The target is the putative sterigmatocystin biosynthesis peroxidase stcC from Dothideomycetes, or possibly one domain of it: MKMQLSFGLSIGALPVALGFSHFAQEGGSLAAQASRQIQNRDSGLKPHHYTWTAPGEDDVRAPCPVLNTLANHEFLPHNGRNITLDKAIDALGSAMNIAPALATTFFNGGLRTNPTPNATWFDFDMLHKHNILEHDGSLSRRDMYFDTSNRFDEDTFDSFLSYFDSNATVLGVNETAVARAKHAYEMSKINPEFTITSTNLPIMVGESVMMMLVWGSVENPGANREYFEYFFRNERLPVELGWTPGSTEIEVSIVQSLSAAMLSASPSDVPLLFSP

Our starting design is a 67-residue minibinder: MITFGDLGKDEAAQELYNLMFQISFSAVNDDSKDRAIEILEEFLEKNPGDPFLPEVVEDLIDHIRSM

Predicted starting complex, target first:
């Protein structure tokens, strides 16, 4: 099975070592639950999910534009609360054709932000905890040193875009690797508390890889620039521009291989700062 | 100085990146923390003499212990 490129320490390696088979027996395994959700999501074009509604006064939003977009379209709860595994699998699969195992990976990341021990859910506003999932050098948010809101920041986003040819209509993998590294380095010069921890780095790279896959395709990674900008600036699916979810499911192995490609294309003369 | 490109240079660096990825998204308990550290220490034994891998592994172990 070439597409499960686990290094013996897969997404589930830690749970597998300590009771994965027990989990699978007691709860109708995460894989079995995920399989049922795939079958229920085959029509990802449900009419109510293309309606877009801005967050209301009591709604919470995340530093993650994907989660915010999914809530604005009601793939996830519009109030941004009580995000469970089943909801995450259904939303990411229906909206973006993300495989259940990959959705589970992202969901488990979110659980790390919930201060409740053994929690099975998170709320979007928990995700603002610094250096768990939220990190410095965001493509679209100011570092928390400057602005704790983690709202979209047009100047930050435009600065990231400035690393691409002004005529580029696709943000390619290699070009994005260079742009992301340079963008983070410039932020490190002005944020005296700038850090990229060893656990932040996969999140940073993974975010870019997901953009190459969702606004491009598994077959041709690379973000359609109009879709990419529309999505970030509006926290809205670019369906009015002609975007539809890709036909090939986005699996963990694809993210791993594209992450390797992106790292290999990254500059060797731009430092990565693990801590101050 | 470690760069983004250093983690893409060869198979050892890419293997470490995949360990980092798995750990970044894991909810862990005390037993899985010990196992992750053991795996990282075994990784270093398999890859002696690299100029940057010990620094990355040390940072990663520190984060695991703080989880």
């Amino acid at each position: 099975m070439k597409m499960q490129l686990s290094f013996g320490l897969s997404i589930g390696a830690l749970p597998v070592a300590l009771g994965f088979s027990h989990f699978a027996q007691e709860g109708g395994s995460l894989a079995a639950q995920a399989s049922r959700q795939i079958q229920n999501r085959d029509s990802g074009l449900k009419p109510h999910h293309y309606t877009w509604t801005a967050p209301g006064e009591d709604d919470v939003r995340a530093p993650c534009p994907v989660l915010n977009t999914l809530a604005n379209h009601e793939f996830l709860p519009h109030n941004g609360r009580n995000i469970t595994l089943d909801k995450a699998i259904d939303a990411l699969g229906s909206a973006m054709n993300i495989a259940p195992a990959l959705a589970t990976t992202f969901f488990n990341g979110g659980l790390r932000t919930n201060p409740t021990p053994n929690a099975t859910w998170f709320d979007f506003d928990m995700l603002h905890k610094h250096n768990i999932l939220e990190h410095d050098g965001s493509l679209s948010r100011r570092d928390m040193y400057f602005d704790t809101s983690n709202r979209f920041d047009e100047d930050t986003f435009d600065s990231f875009l400035s690393y691409f040819d002004s005529n580029a209509t696709v943000l390619g993998v290699n070009e994005t690797a260079v742009a992301r590294a340079k963008h983070a380095y410039e932020m490190s010069k002005i944020n005296p508390e700038f850090t990229i921890t060893s656990t932040n780095l996969p999140i940073m790279v993974g975010e870019s890889v997901m953009m190459m896959l969702v606004w491009g395709s598994v077959e041709n990674p690379g973000a359609n620039r109009e879709y990419f900008e529309y999505f970030f600036r509006n926290e809205r699916l670019p369906v009015e521009l002609g975007w539809t979810p890709g036909s090939t499911e986005i699996e963990v192995s694809i993210v791993q291989s594209l992450s390797a490609a992106m790292l290999s294309a990254s500059p060797s003369d731009v430092p990565l700062l693990f801590s101050p | 100085m470690i760069t983004f490109g250093d983690l893409g240079k060869d198979e050892a660096a890419q293997e470490l990146y995949n360990l980092m990825f798995q750990i970044s998204f894991s909810a862990v308990n005390d037993d899985s923390k010990d196992r992750a550290i053991e795996i990282l220490e075994e990784f270093l034994e398999k890859n002696p003499g690299d100029p940057f891998l010990p620094e990355v592994v040390e940072d990663l172990i520190d984060h695991i212990r703080s989880m």

The site is largely hydrophobic, built from target helices around T105, P202 and L263 and a loop running through L272 and F274. The binder lays its N-terminus along that loop, sets its second helix against the helices, and reaches target S198 with its fourth. Every structure and outcome here is computed, not measured.

We begin with I2D and F25M. Binder I2 lies against target L272 and F274, sharing a backbone hydrogen bond with L272, while F25 rests on target T105, F106 and I203. According to the structural model, the pair sharply decreases binding. M25 keeps those neighbors, but D2 loses its hold and the N-terminal contacts thin out. A charge probably suits this greasy stretch poorly.

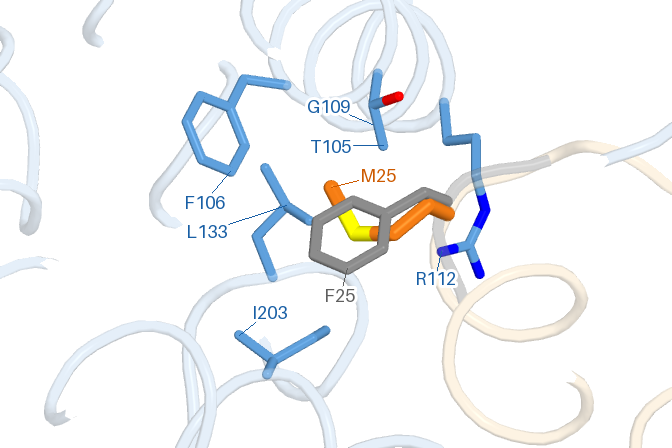
F25M beside target T105, F106 and I203, with the old side chain gray, the new one orange and the target blue. Each close-up shows one of several predicted models, with close polar atoms joined by dashes; some don't hold up in repeat predictions, and the text doesn't count them.

Next come Y17L and S32V. In the second helix, Y17 spans target P202, V205, S259 and L263, while loop residue S32 has no lasting contact. The model suggests that affinity ends up far lower. L17 gives up P202 and V205, so leucine may be too short to bridge the two target helices.

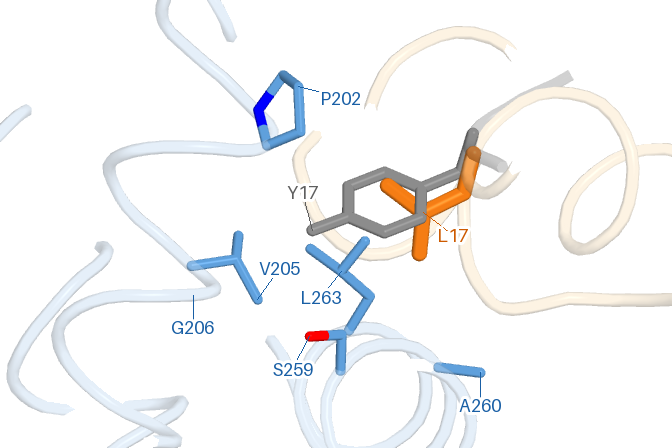
Y17L among target P202, V205, S259 and L263.

S32G changes that same loop, alongside V56M in the fourth helix, where valine touches target F274. Together they have a neutral predicted influence on binding. M56 still meets F274, apparently an equivalent hydrophobic contact, and we keep the starting design.

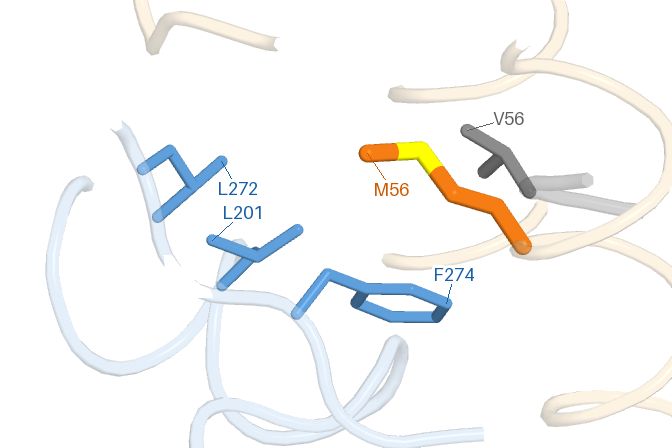
V56M near target L272 and F274.

Now take S32A with D59S. Binder D59 hydrogen-bonds to target S198, including its backbone. After these mutations, the binder is expected to roughly match the running best. S59 trades S198 for F274, and binder F4 gains hydrophobic contacts that may compensate.

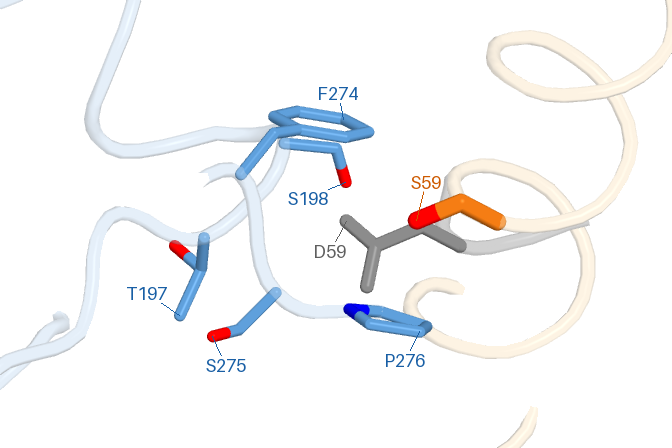
D59S with target S198, F274 and P276.

The next variant combines L7A and S24L. Binder L7 sits against target L201 and L263, and S24 hydrogen-bonds with target R112 and T199. In the model, binding decreases steeply. A7 no longer reaches the target, and L24 touches I203 but loses the bond to T199. Lost hydrophobic burial and the lost bond could both contribute.

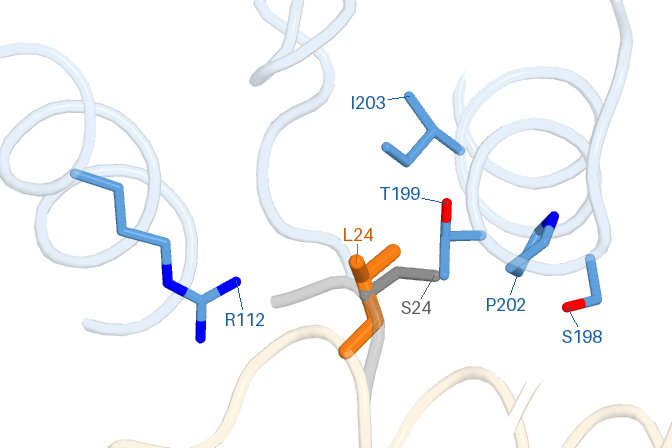
S24L beside target R112, T199, P202 and I203.

Then we have G5P, Y17K and S32N. Binder G5 grazes target L263, S266 and P267, Y17 bridges the target helices, and S32 is free. Predicted affinity is left much lower, and the model finds no reliable placement for the binder. We can only speculate that proline strains the first helix, or that lysine's charge is unwelcome on a hydrophobic patch.

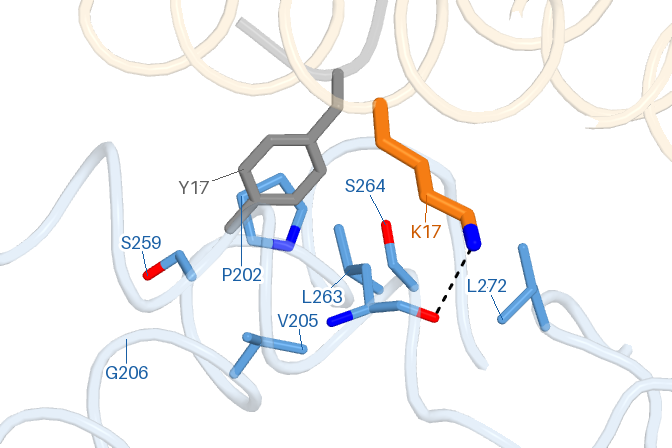
Y17K with target P202, V205, S259 and L263.

S24Y is paired with L60M. Binder S24 has its bonds to target R112 and T199, and L60 touches and hydrogen-bonds to target S198. The pair favors binding in the model and becomes the running best. Y24 now lies against S198 and T199 and hydrogen-bonds to S198, which M60 only brushes. Tyrosine's broad ring and polar tip may suit this rim, though neither mutation is tested alone.

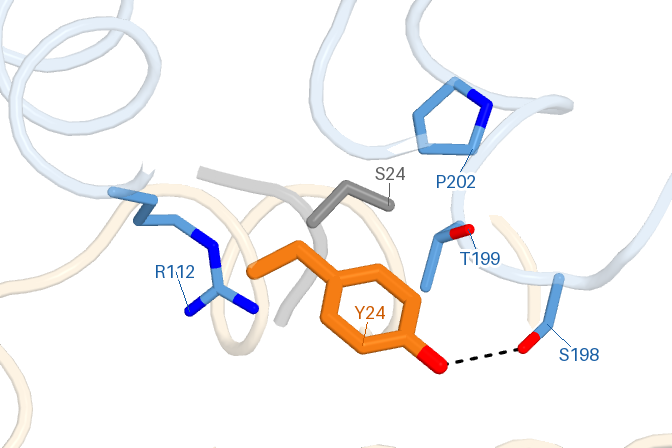
S24Y near target R112, S198 and T199.

From there we try Y24L and D59S, at positions that both hydrogen-bond to target S198. The binder shows a predicted loss in affinity. L24 moves toward target P202 and I203, while S59 still bonds to S198 but no longer to its backbone. Since D59S was tolerated earlier, losing the tyrosine is the likelier cause.

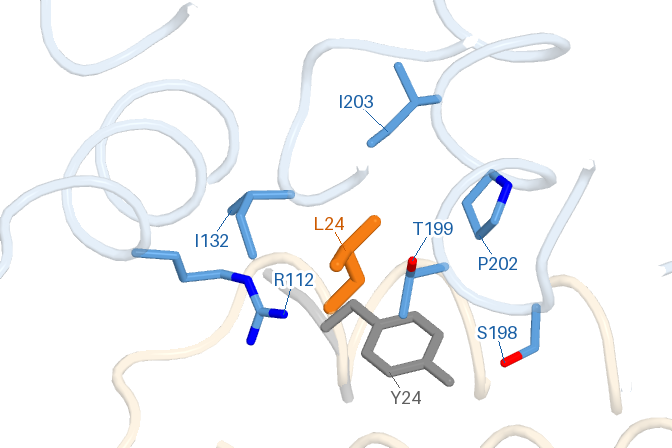
Y24L among target S198, T199, P202 and I203.

Consider L7Y, G8I and F21W. Binder L7 contacts target L201 and L263, G8 makes a backbone hydrogen bond to target S264, and F21 touches target T105 and P202. According to the model, binding decreases. W21 adds contacts, but Y7 abandons its partners for L272, and I8 loses the bond. Added bulk may be displacing the first helix.

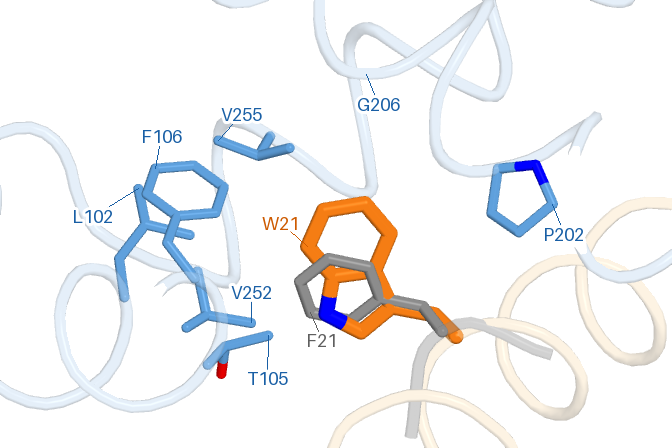
F21W with target T105, P202, G206 and V255.

F25M returns, with R35E and D59S. Binder F25 now touches target T105, G109, P202 and I203 and bonds to N108 through its backbone, R35 has no stable partner, and D59 bonds to target S198. The model suggests lower affinity than before. M25 touches just F106 and I203, and S59 leaves S198. A flexible methionine may cover this surface less well than a ring.

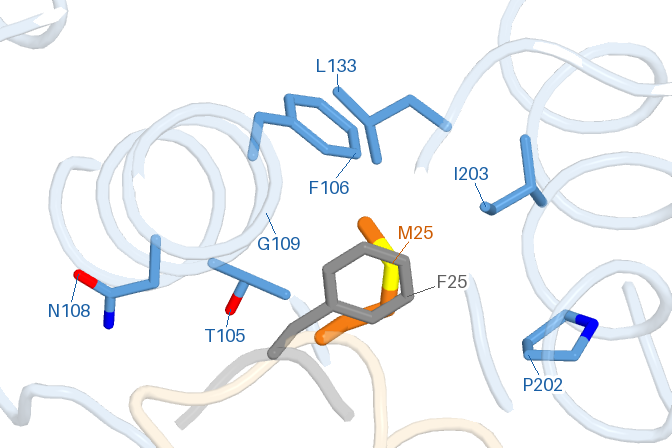
F25M beside target T105, F106, N108 and I203.

We turn to Q22R, E41A and D59V. Binder Q22 skims target Q256, E41 is off the interface, and D59 holds target S198. This combination strongly disfavors predicted binding. R22 still only skims Q256, A41 makes no contact, and V59 touches P276 instead of S198. Valine's side chain cannot hydrogen-bond, but serine gave up those bonds cheaply once, so the contacts explain this only partly.

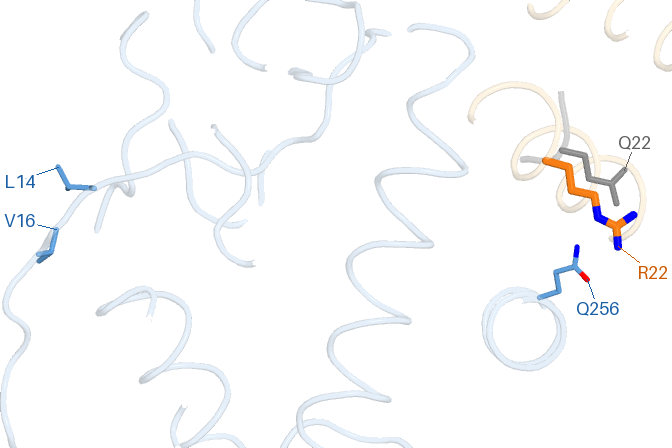
Q22R near target L14, V16 and Q256.

Next are T3S, L7F and A13L. Binder T3 touches target S268 and V270, L7 sits on target L201 and L263, and A13 has no regular contact. After these mutations, the model predicts a gain in affinity, and we carry all three forward. S3 keeps S268 and L13 stays uninvolved, while F7 retains leucine's partners and adds L272 and F274. Linking the target's helices and loop with a nonpolar ring is the plausible benefit, although it is not isolated.

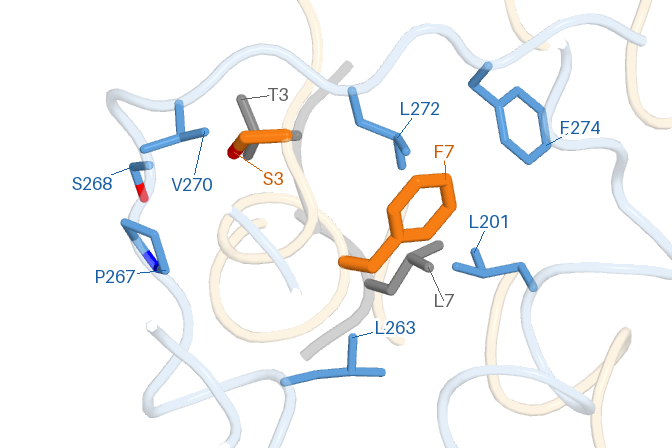
T3S and L7F with target L201, L263, S268, L272 and F274.

In the variant with I37V, D50H and H63D, only binder H63 starts near the target, glancing off R112 and T199. Modelled binding is essentially unaffected, and the running best stands. None of the new side chains holds a contact, which suggests these positions are peripheral.

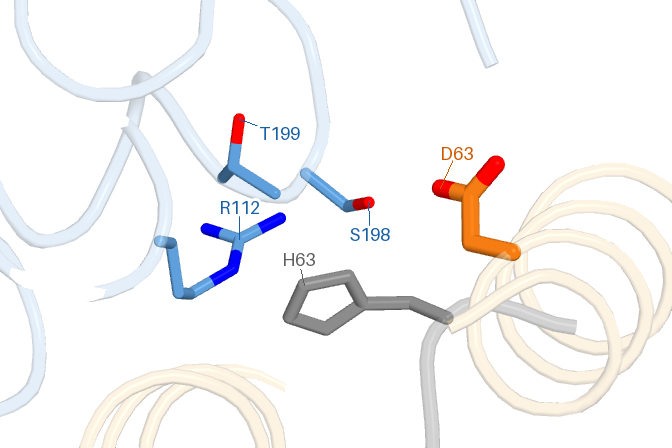
H63D near target R112, S198 and T199.

Now M1T comes with G5F. Binder M1 rests on target P271, and G5 shares a backbone hydrogen bond with target P267. The model puts affinity far below the running best. T1 moves to F274, F5 meets S268, and the bond disappears, as do binder F4's contacts with target A181 and L263. A ring probably leaves too little room for the loop's close approach.

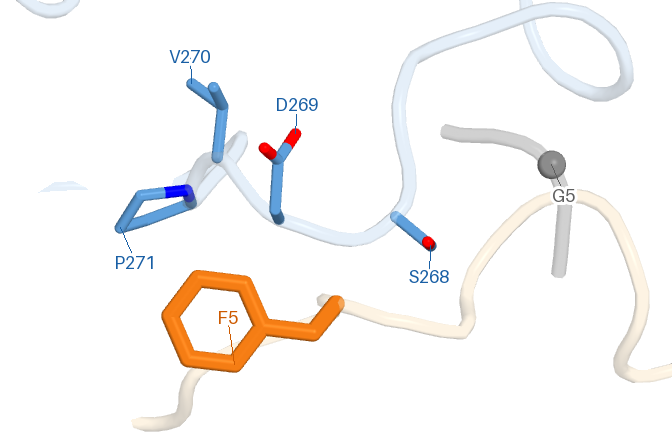
G5F with target S268, D269, V270 and P271, the old binder laid onto the new pose.

The best design overall carries T3S, L7F, A13L, S24Y and L60M, and is predicted to bind far better than the start: MISFGDFGKDEALQELYNLMFQIYFSAVNDDSKDRAIEILEEFLEKNPGDPFLPEVVEDMIDHIRSM

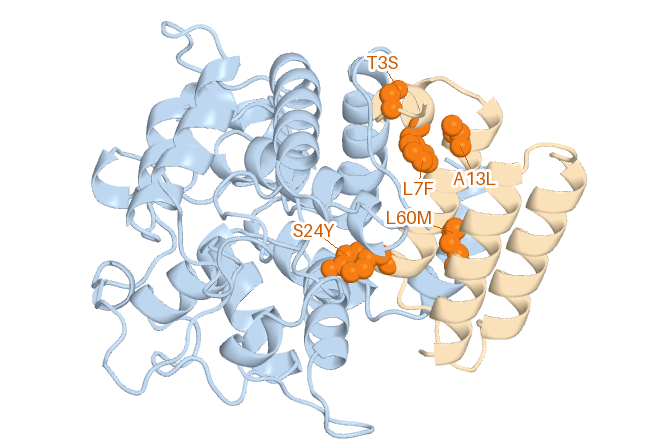
The final complex, target pale blue and binder pale orange, with side chains that differ from the start as orange spheres.

So what does this target want? Most mutations came in groups, so these lessons are inferences. The predictions favor a hydrophobic N-terminus, with binder I2 on target L272, F4 and F7 over target L201 and L263, and glycine at position 5 against the loop. Along the second helix they favor aromatics: Y17 bridging target P202 and L263, F21 by target V255, F25 by target T105, and Y24, which ends up against target L133 and I203. In the fourth helix, they favor a hydrophobic residue at 56 beside target F274, and aspartate at 59 toward target S198, with serine sometimes tolerated. They argue against charge at binder positions 2 and 17, proline or bulk at 5, alanine or tyrosine at 7, leucine at 17 or 24, and methionine at 25.